Side-chain changes in a minibinder against the benzoate/toluate 1,2-dioxygenase beta subunit

A leucine on a loop of the target was the landmark of this site, with tyrosine, proline and glutamate side chains from the binder gathered around it. The target was the beta subunit of benzoate/toluate 1,2-dioxygenase from Pseudomonadota, and the binder was a 91-residue miniprotein. All structures and binding effects here were computed, so experiments might show something different.

Target sequence: MSGALTRGEAEDLLYREAMLIDANRFSEWLELFTPDTEFWMPAWRDEVTLTQDPDRELSLIYYKGRRNLEDRVMRLTSGLSTASAPLPRVVHQVTNVLVTGEGEVSAAFTCHRFDVRMNRADCFFGRYEYRLVRVEDAWRIARKKIILLNDTIPTVVDINAI

Starting binder sequence: GRRYYQYYRFDKEDYRRNPERFRVLLQPLQNEFNRYPADFDFEEELDKVDLSSPEELLEFLDRVEEEVKKNSKFSDAVLEYIDELKEIVSQ

The predicted pose of the binder on its target:
């Protein structure tokens, strides 16, 4: 039955995304996105202002097109060629999922990341803004915006921690 | 003018103790090179840099600046940020 996006459908997709990325199931995670998806984490320009235009301003992450996201996954996983460089352990907690417009979803997130090699725990937190579109029988991510609220982070934030 | 200095709160001593934190300051530049592919591989070239060496960091930033100037698709904000980072490294 087709229709407007429900909160249950939004929750199912967001929770599945989190589960897939936490389990390092990147191929399945990528299939959640449309081919022309946008994946955007704007930068803070000051204490209160985020960048607004990724074409004219800096972003922490901005990938236009799923191909760019695929390339990032490939680079992230290529460092696993040595026995001493395991991927960090991550868990995402996603809450406050609301449908805020046609295909528009907002949420809050917290990601706990444990760097096994460095024995260091980090926490990244913020808000998500999604644009979802229906493709055949499934909802897909046409845009994921990550508003990272951490001002000080100890290391680079990559796609598996947001 | 506008400044894009995220995570700028590292002081010089914190940076010396945790040179990897400079990678956080470099993340917006890394993103620009992910958006506009070039022969210059930002991450591979950065991996060759001794992050505890201000001299090597400045040389790297000079190379990044040169690469940005070769491609008009990079916004002026990128060059402004490189200048800001050079000021931080030079302190």

That leucine, L58, met the binder's Y4, P28, E32 and Y81. The binder's second helix also reached the target's I153 to V157 loop and its L60 to Y63 strand, while binder D41 and E43 formed salt bridges with a target helix bearing R72 and R75. Each mutant below was built on, and compared with, the best design so far, called the template.

1. Binding to the target under R23F+N31T was predicted to be preserved. On the binder's second helix, F23 rested against target V156, which arginine had only grazed. N31 had hydrogen-bonded to the target backbone at Y62, whereas the shorter T31 bonded at L60, plausibly trading one hold on the strand for another. Binder Y5 also gained contacts with target W44, D46 and E47. Neither change was kept.

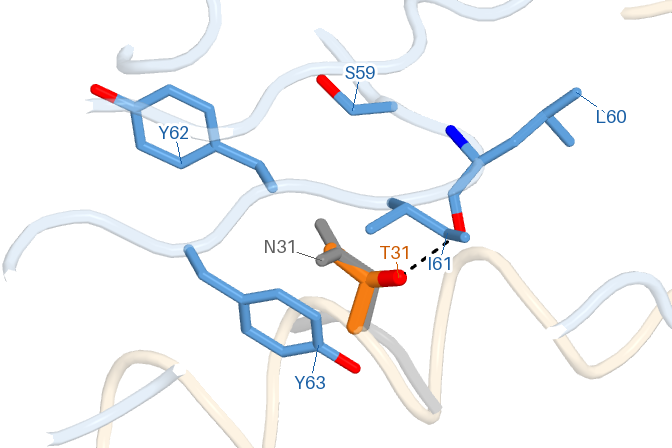
N31T beside target S59 to Y63, with the old side chain in gray, the new one in orange and target residues in blue. Here and below, any dashes link polar atoms that lie close in one sampled model; the text counts only contacts that most of the models share.

2. E43Y was a predicted loss for binding. From the binder's third helix, E43 had formed salt bridges with target R72 and R75. Tyrosine still lay against R75 but made neither bridge, and binder N31 lost its contact with target L60. The likely lesson was that these arginines favored a negative charge over an aromatic ring. The template kept E43.

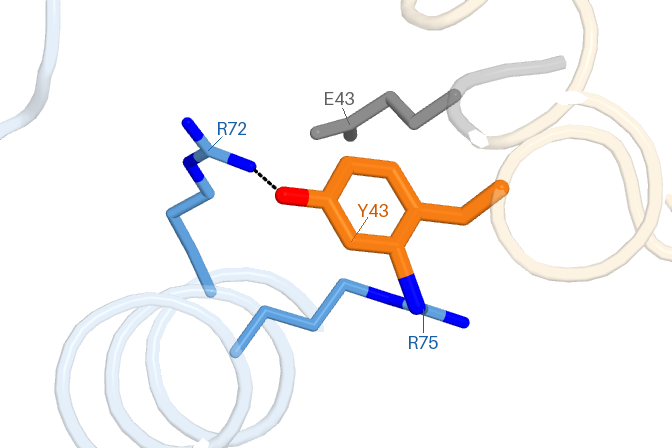
E43Y with the target's R72 and R75.

3. Against the target, F10T+E32Q made for an essentially unchanged binder in the prediction. Binder loop position 10 had no lasting target contact with either side chain. On the second helix, Q32 leaned on target L58 as glutamate had, suggesting that this contact needed no charge. Binder Y8 picked up target I153, and binder N31 moved its hydrogen bonding from target Y62 to L60 and Y63. The template stood.

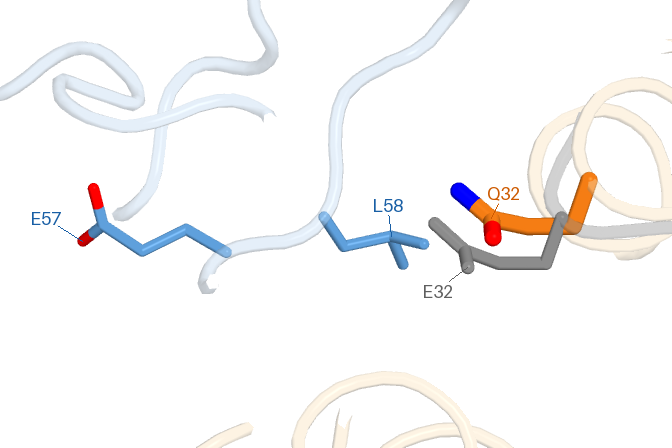
E32Q next to target E57 and L58.

4. The R9K mutant came out at parity in predicted affinity. In the binder's N-terminal loop, arginine had only brushed target E47, and lysine brushed both E47 and D151. The change conserved the positive charge beside an acidic surface, which may be why it mattered little. A salt bridge also appeared between binder R2 and target D46, but the mutant was not adopted.

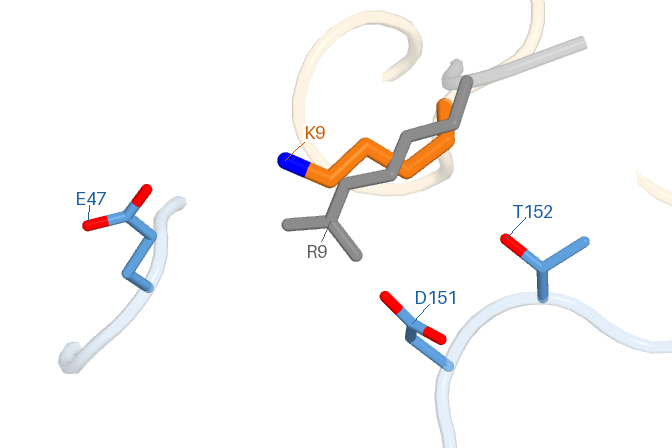
R9K near target E47, D151 and T152.

5. After Y8L+N34D, the binder was predicted to hold the target more tightly than the template did. On the second helix, N34 had simply rested on target Y63. D34 kept that contact and added a hydrogen bond to Y63, a salt bridge with target R72 and a bond from its own backbone to target N68. Loop position 8 made no steady contact before or after, while binder R23 settled onto target V156. A carboxylate beside arginine and tyrosine offered a plausible explanation, although neither change was tested alone. Both entered the template.

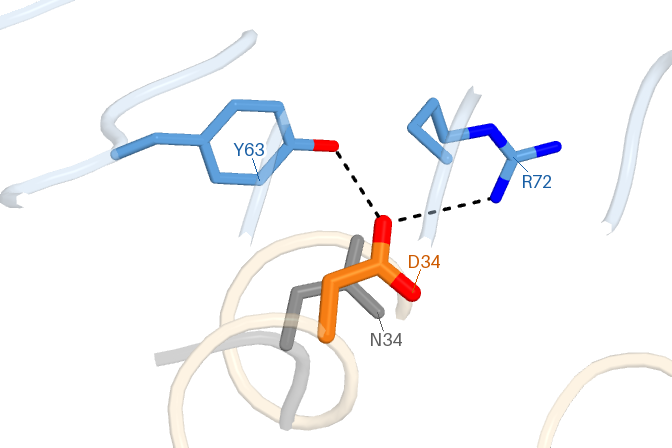
N34D with target Y63 and R72.

6. Modelled binding under R35W was impaired. R35, on the binder's second helix, had paired with target D55 and lain against Y62. Tryptophan spread over the target's Y62, Y63 and K64 but gave up the salt bridge. The broader packing apparently did not repay the lost charge pairing, and R35 stayed.

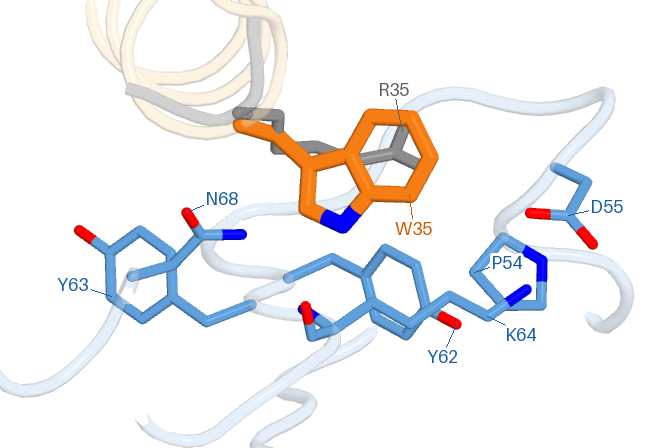
R35W among target D55, Y62, Y63 and K64.

7. N31T+E32Q was computed to be binding-neutral. In the second helix, T31 again hydrogen-bonded to the target backbone at L60 instead of Y62, and Q32 maintained the contact with target L58. Binder Q6 gained a bond to the backbone of target N150. Both replacements were polar and seemed able to do much the same work as the originals. Neither was carried forward.

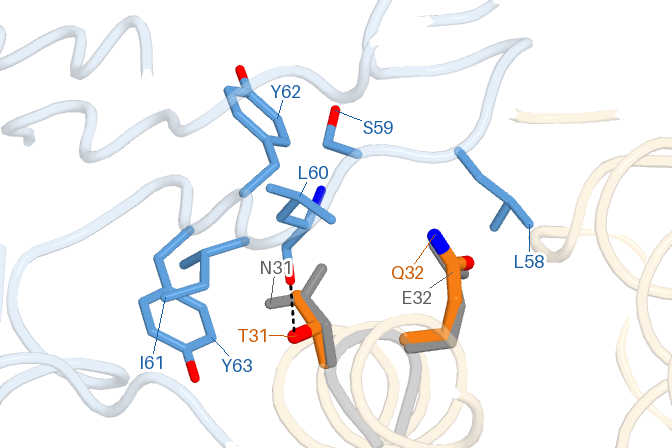
N31T+E32Q along target residues L58 to Y63.

8. E32L made for a worse binder in the model. Placing a leucine near target L58 might have looked like a good hydrophobic match, yet L32 made no stable target contact where glutamate had touched L58. New contacts elsewhere, including binder L8 with target I153 and binder S75 with the backbone of target R56, did not compensate. A nonpolar side chain left without a partner may have been the cost. E32 was retained.

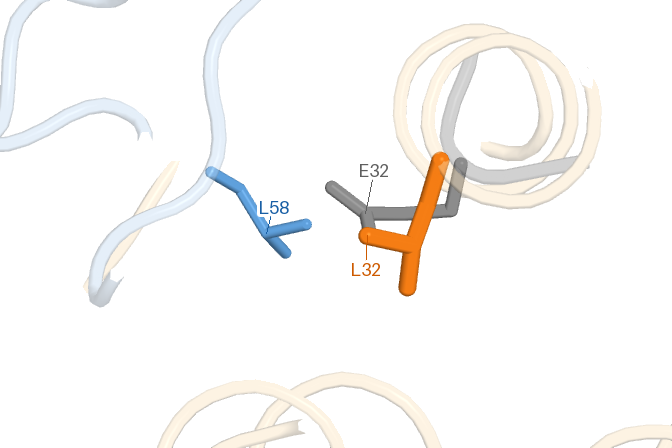
E32L beside target L58.

9. For Q6H, the predicted affinity was on a par with the template's. Q6, in the binder's N-terminal loop, had made a backbone-to-backbone hydrogen bond with target W44 and contacted D46, E47 and D151. Histidine let go of D46 and E47 but kept the W44 bond and lay against W44 and D151. A main-chain bond can survive a side-chain swap, which probably explained the tolerance. The template kept Q6.

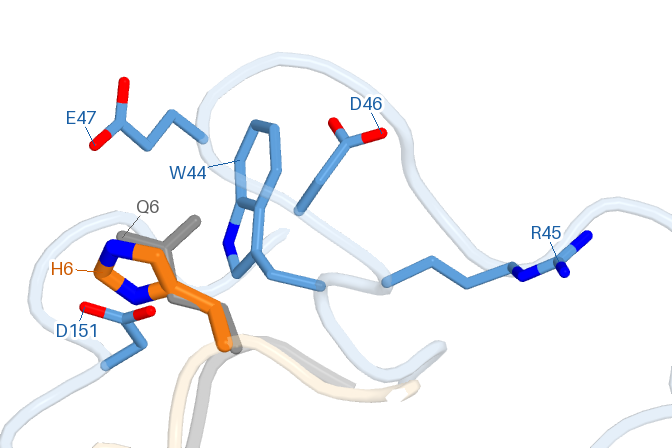
Q6H with target W44 to E47 and D151.

10. After E32T, the binder was expected to grip the target about as tightly as the template did. The short threonine on the second helix scarcely reached target L58, so weakening that contact was not costly in itself. Set beside glutamine and leucine, this result suggested that polarity mattered more at binder position 32 than close packing. The change was set aside.

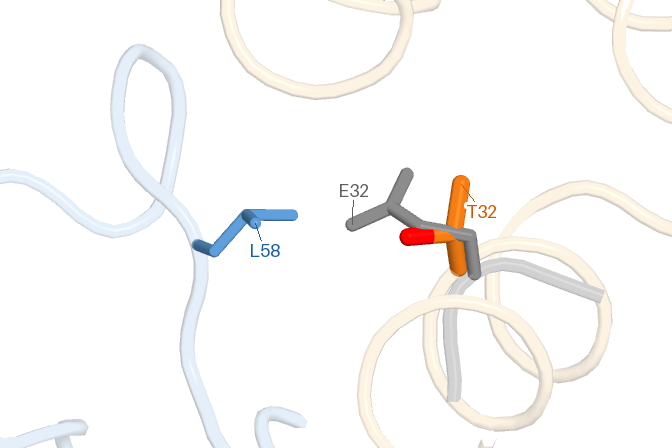
E32T and the target's L58.

11. Predicted binding under D34R+R35Y was impaired. These neighbors on the second helix had formed salt bridges with target R72 and D55, respectively, and both bridges vanished. R34 instead contacted target Y62 and Y63, Y35 hydrogen-bonded to target N68 and the K64 backbone, and binder Q27 slipped off target V156. Lost charge complementarity was the probable cause, though the blame could not be divided between the changes. Both were dropped.

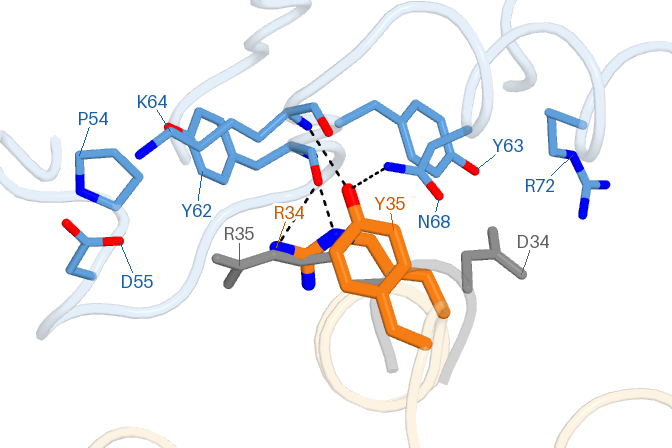
D34R+R35Y amid target D55, Y62, Y63, K64, N68 and R72.

12. Y5L was a loss for computed binding. In the template, this tyrosine of the binder's loop had nestled against target A43, R45 and L58 and hydrogen-bonded to the L58 backbone. Leucine held none of these contacts. The salt bridge from binder R9 to target D151 also went, as did some second-helix packing on target L58 and L60, although contacts appeared with target E57 and V156. Tyrosine's ring and hydrogen bonding appeared to anchor the loop, and Y5 stayed.

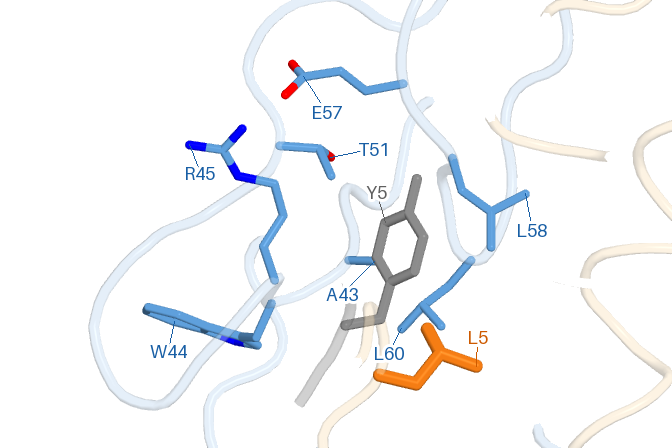
Y5L near target A43, R45, T51 and L58.

13. Q6R made for a binder of about unchanged predicted strength. The loop's backbone bond to target W44 persisted, as it had with histidine. R6 formed a salt bridge with target D151, but binder R9 lost its own bridge to that aspartate. The new charge pair thus seemed merely to replace an existing one, and the template was left alone.

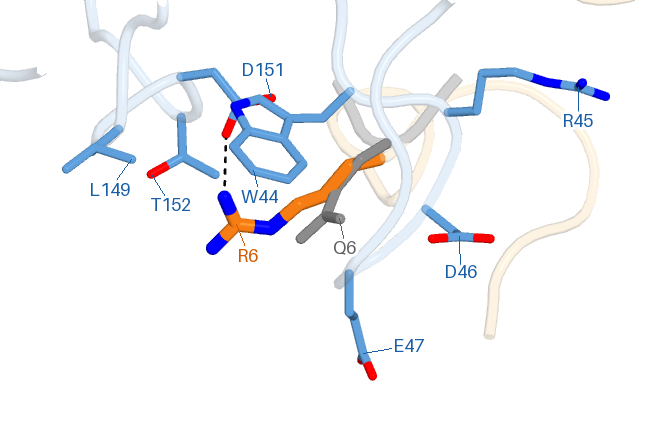
Q6R alongside target W44, D46, E47 and D151.

14. The R21Y+R23L mutant showed a large loss of predicted affinity. On the second helix, R21 had hydrogen-bonded to the backbone of target I153, and R23 had rested on target V156. Y21 touched target P154 instead, and L23 hardly reached V156. Removing positive charge near an acidic target may have contributed, but these modest contact differences did not fully explain so large a drop or single out either change. Both arginines were kept.

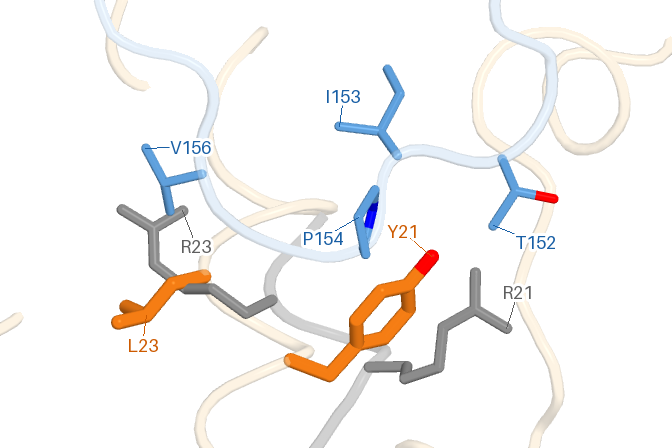
R21Y+R23L by target T152, I153, P154 and V156.

15. After N31I+E32W, the modelled binder held the target more loosely than the template did. I31 lay along target I61, Y62 and Y63 but could not offer the side-chain hydrogen bond available from asparagine or threonine. W32, like leucine before it, found no steady partner. Binder D34 also lost its bridge to target R72. This stretch of the second helix appeared to prefer polar residues, although the two effects were not separated. The pair was discarded.

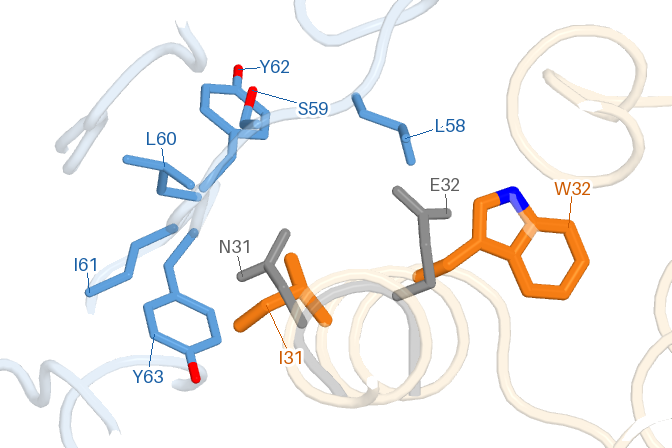
N31I+E32W facing target L58 to Y63.

16. Binding under Y7R+E43D was predicted to be severely impaired. In the binder's loop, R7 retained tyrosine's contact with target L60 but lost target A43. On the third helix, D43 bridged to target R75 but no longer to R72, and binder D41 lost its own bridge to R75. Aspartate, one methylene shorter than glutamate, may have lacked the reach to serve both arginines, though Y7R could also have contributed. The template was unchanged.

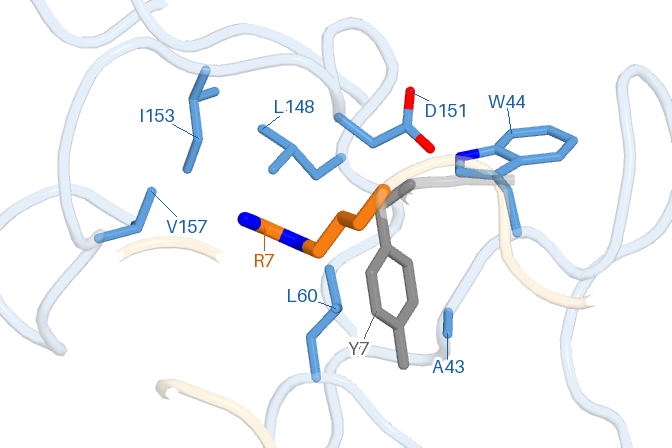
Y7R with target A43, W44, L60, D151 and I153.

17. Y7N was a gain for predicted binding. Tyrosine had rested on target A43 and L60, whereas asparagine hydrogen-bonded to the backbone of target W44 and fitted against W44, D151 and I153. The neighboring binder L8 took up the contact with L60. A small amide apparently let the loop add a backbone bond while leucine covered the hydrophobic patch. This mutant became the template.

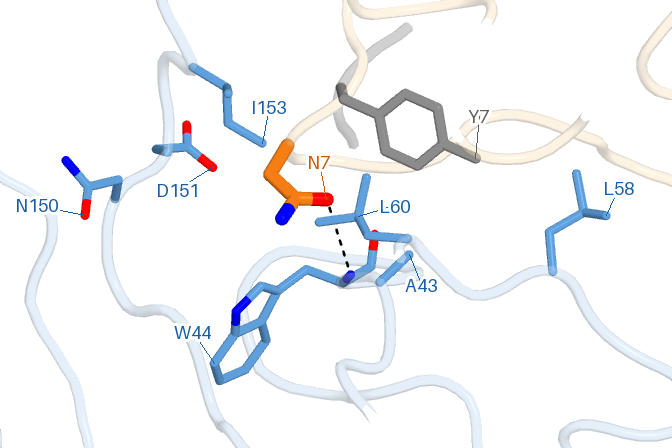
Y7N among target A43, W44, L60, D151 and I153.

18. Against the target, R3L+N31T was computed to make for a worse binder. R3, near the binder's N terminus, had lacked a steady contact, and L3 only skimmed target R45. T31 made its familiar bond to the target's L60 backbone. In the binder's loop, Y4 gained target R45 and L58, while Y5 lost T51 and L58 and Q6 lost D46. The earlier neutral mutants containing N31T cast suspicion on R3L, but the template had since changed, so the cause remained uncertain. Neither change was kept.

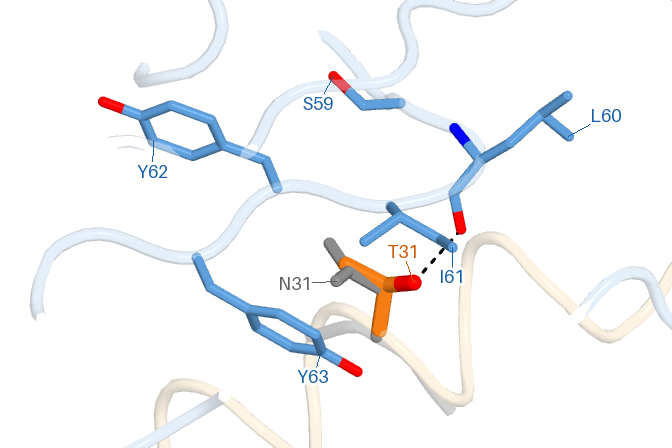
N31T against target L60, I61, Y62 and Y63.

The best design was mutant 17, which carried Y7N+Y8L+N34D relative to the start. It was predicted to bind far better than the starting design, and its interface was modelled with confidence.

Final binder sequence: GRRYYQNLRFDKEDYRRNPERFRVLLQPLQNEFDRYPADFDFEEELDKVDLSSPEELLEFLDRVEEEVKKNSKFSDAVLEYIDELKEIVSQ

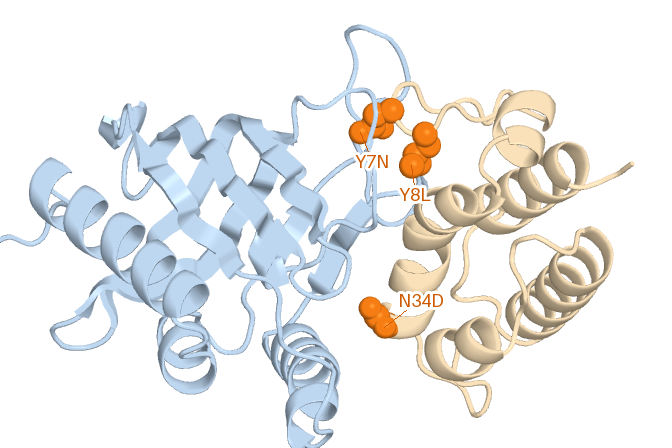
The whole final complex, with the target in pale blue, the binder in pale orange and the side chains of Y7N+Y8L+N34D as orange spheres.

Taken together, the predictions favored a binder that matched the target's charges locally. They preferred aspartate at binder position 34 for target Y63 and R72, glutamate at 43 for target R72 and R75, and arginine at 35 for target D55. They also favored keeping the binder's R21 and R23 beside the target's I153 to V156 segment. The evidence for positions 21, 23 and 34 came only from paired changes.

In the binder's N-terminal loop, the favored arrangement was tyrosine at 5 against target R45 and L58, asparagine at 7 bonded to the target's W44 backbone, and leucine at 8 on target L60. Binder position 6 tolerated histidine or arginine, and 9 tolerated lysine. On the second helix, position 31 appeared to suit a small residue able to hydrogen-bond to the target strand, and 32 a polar one. Binder V24, Q27, P28 and Y81 supplied further packing but were never varied.

Above all, the predictions argued against trading salt bridges or hydrogen bonds to the target backbone for hydrophobic bulk, and against assuming that a nonpolar side chain placed near target L58 would find it.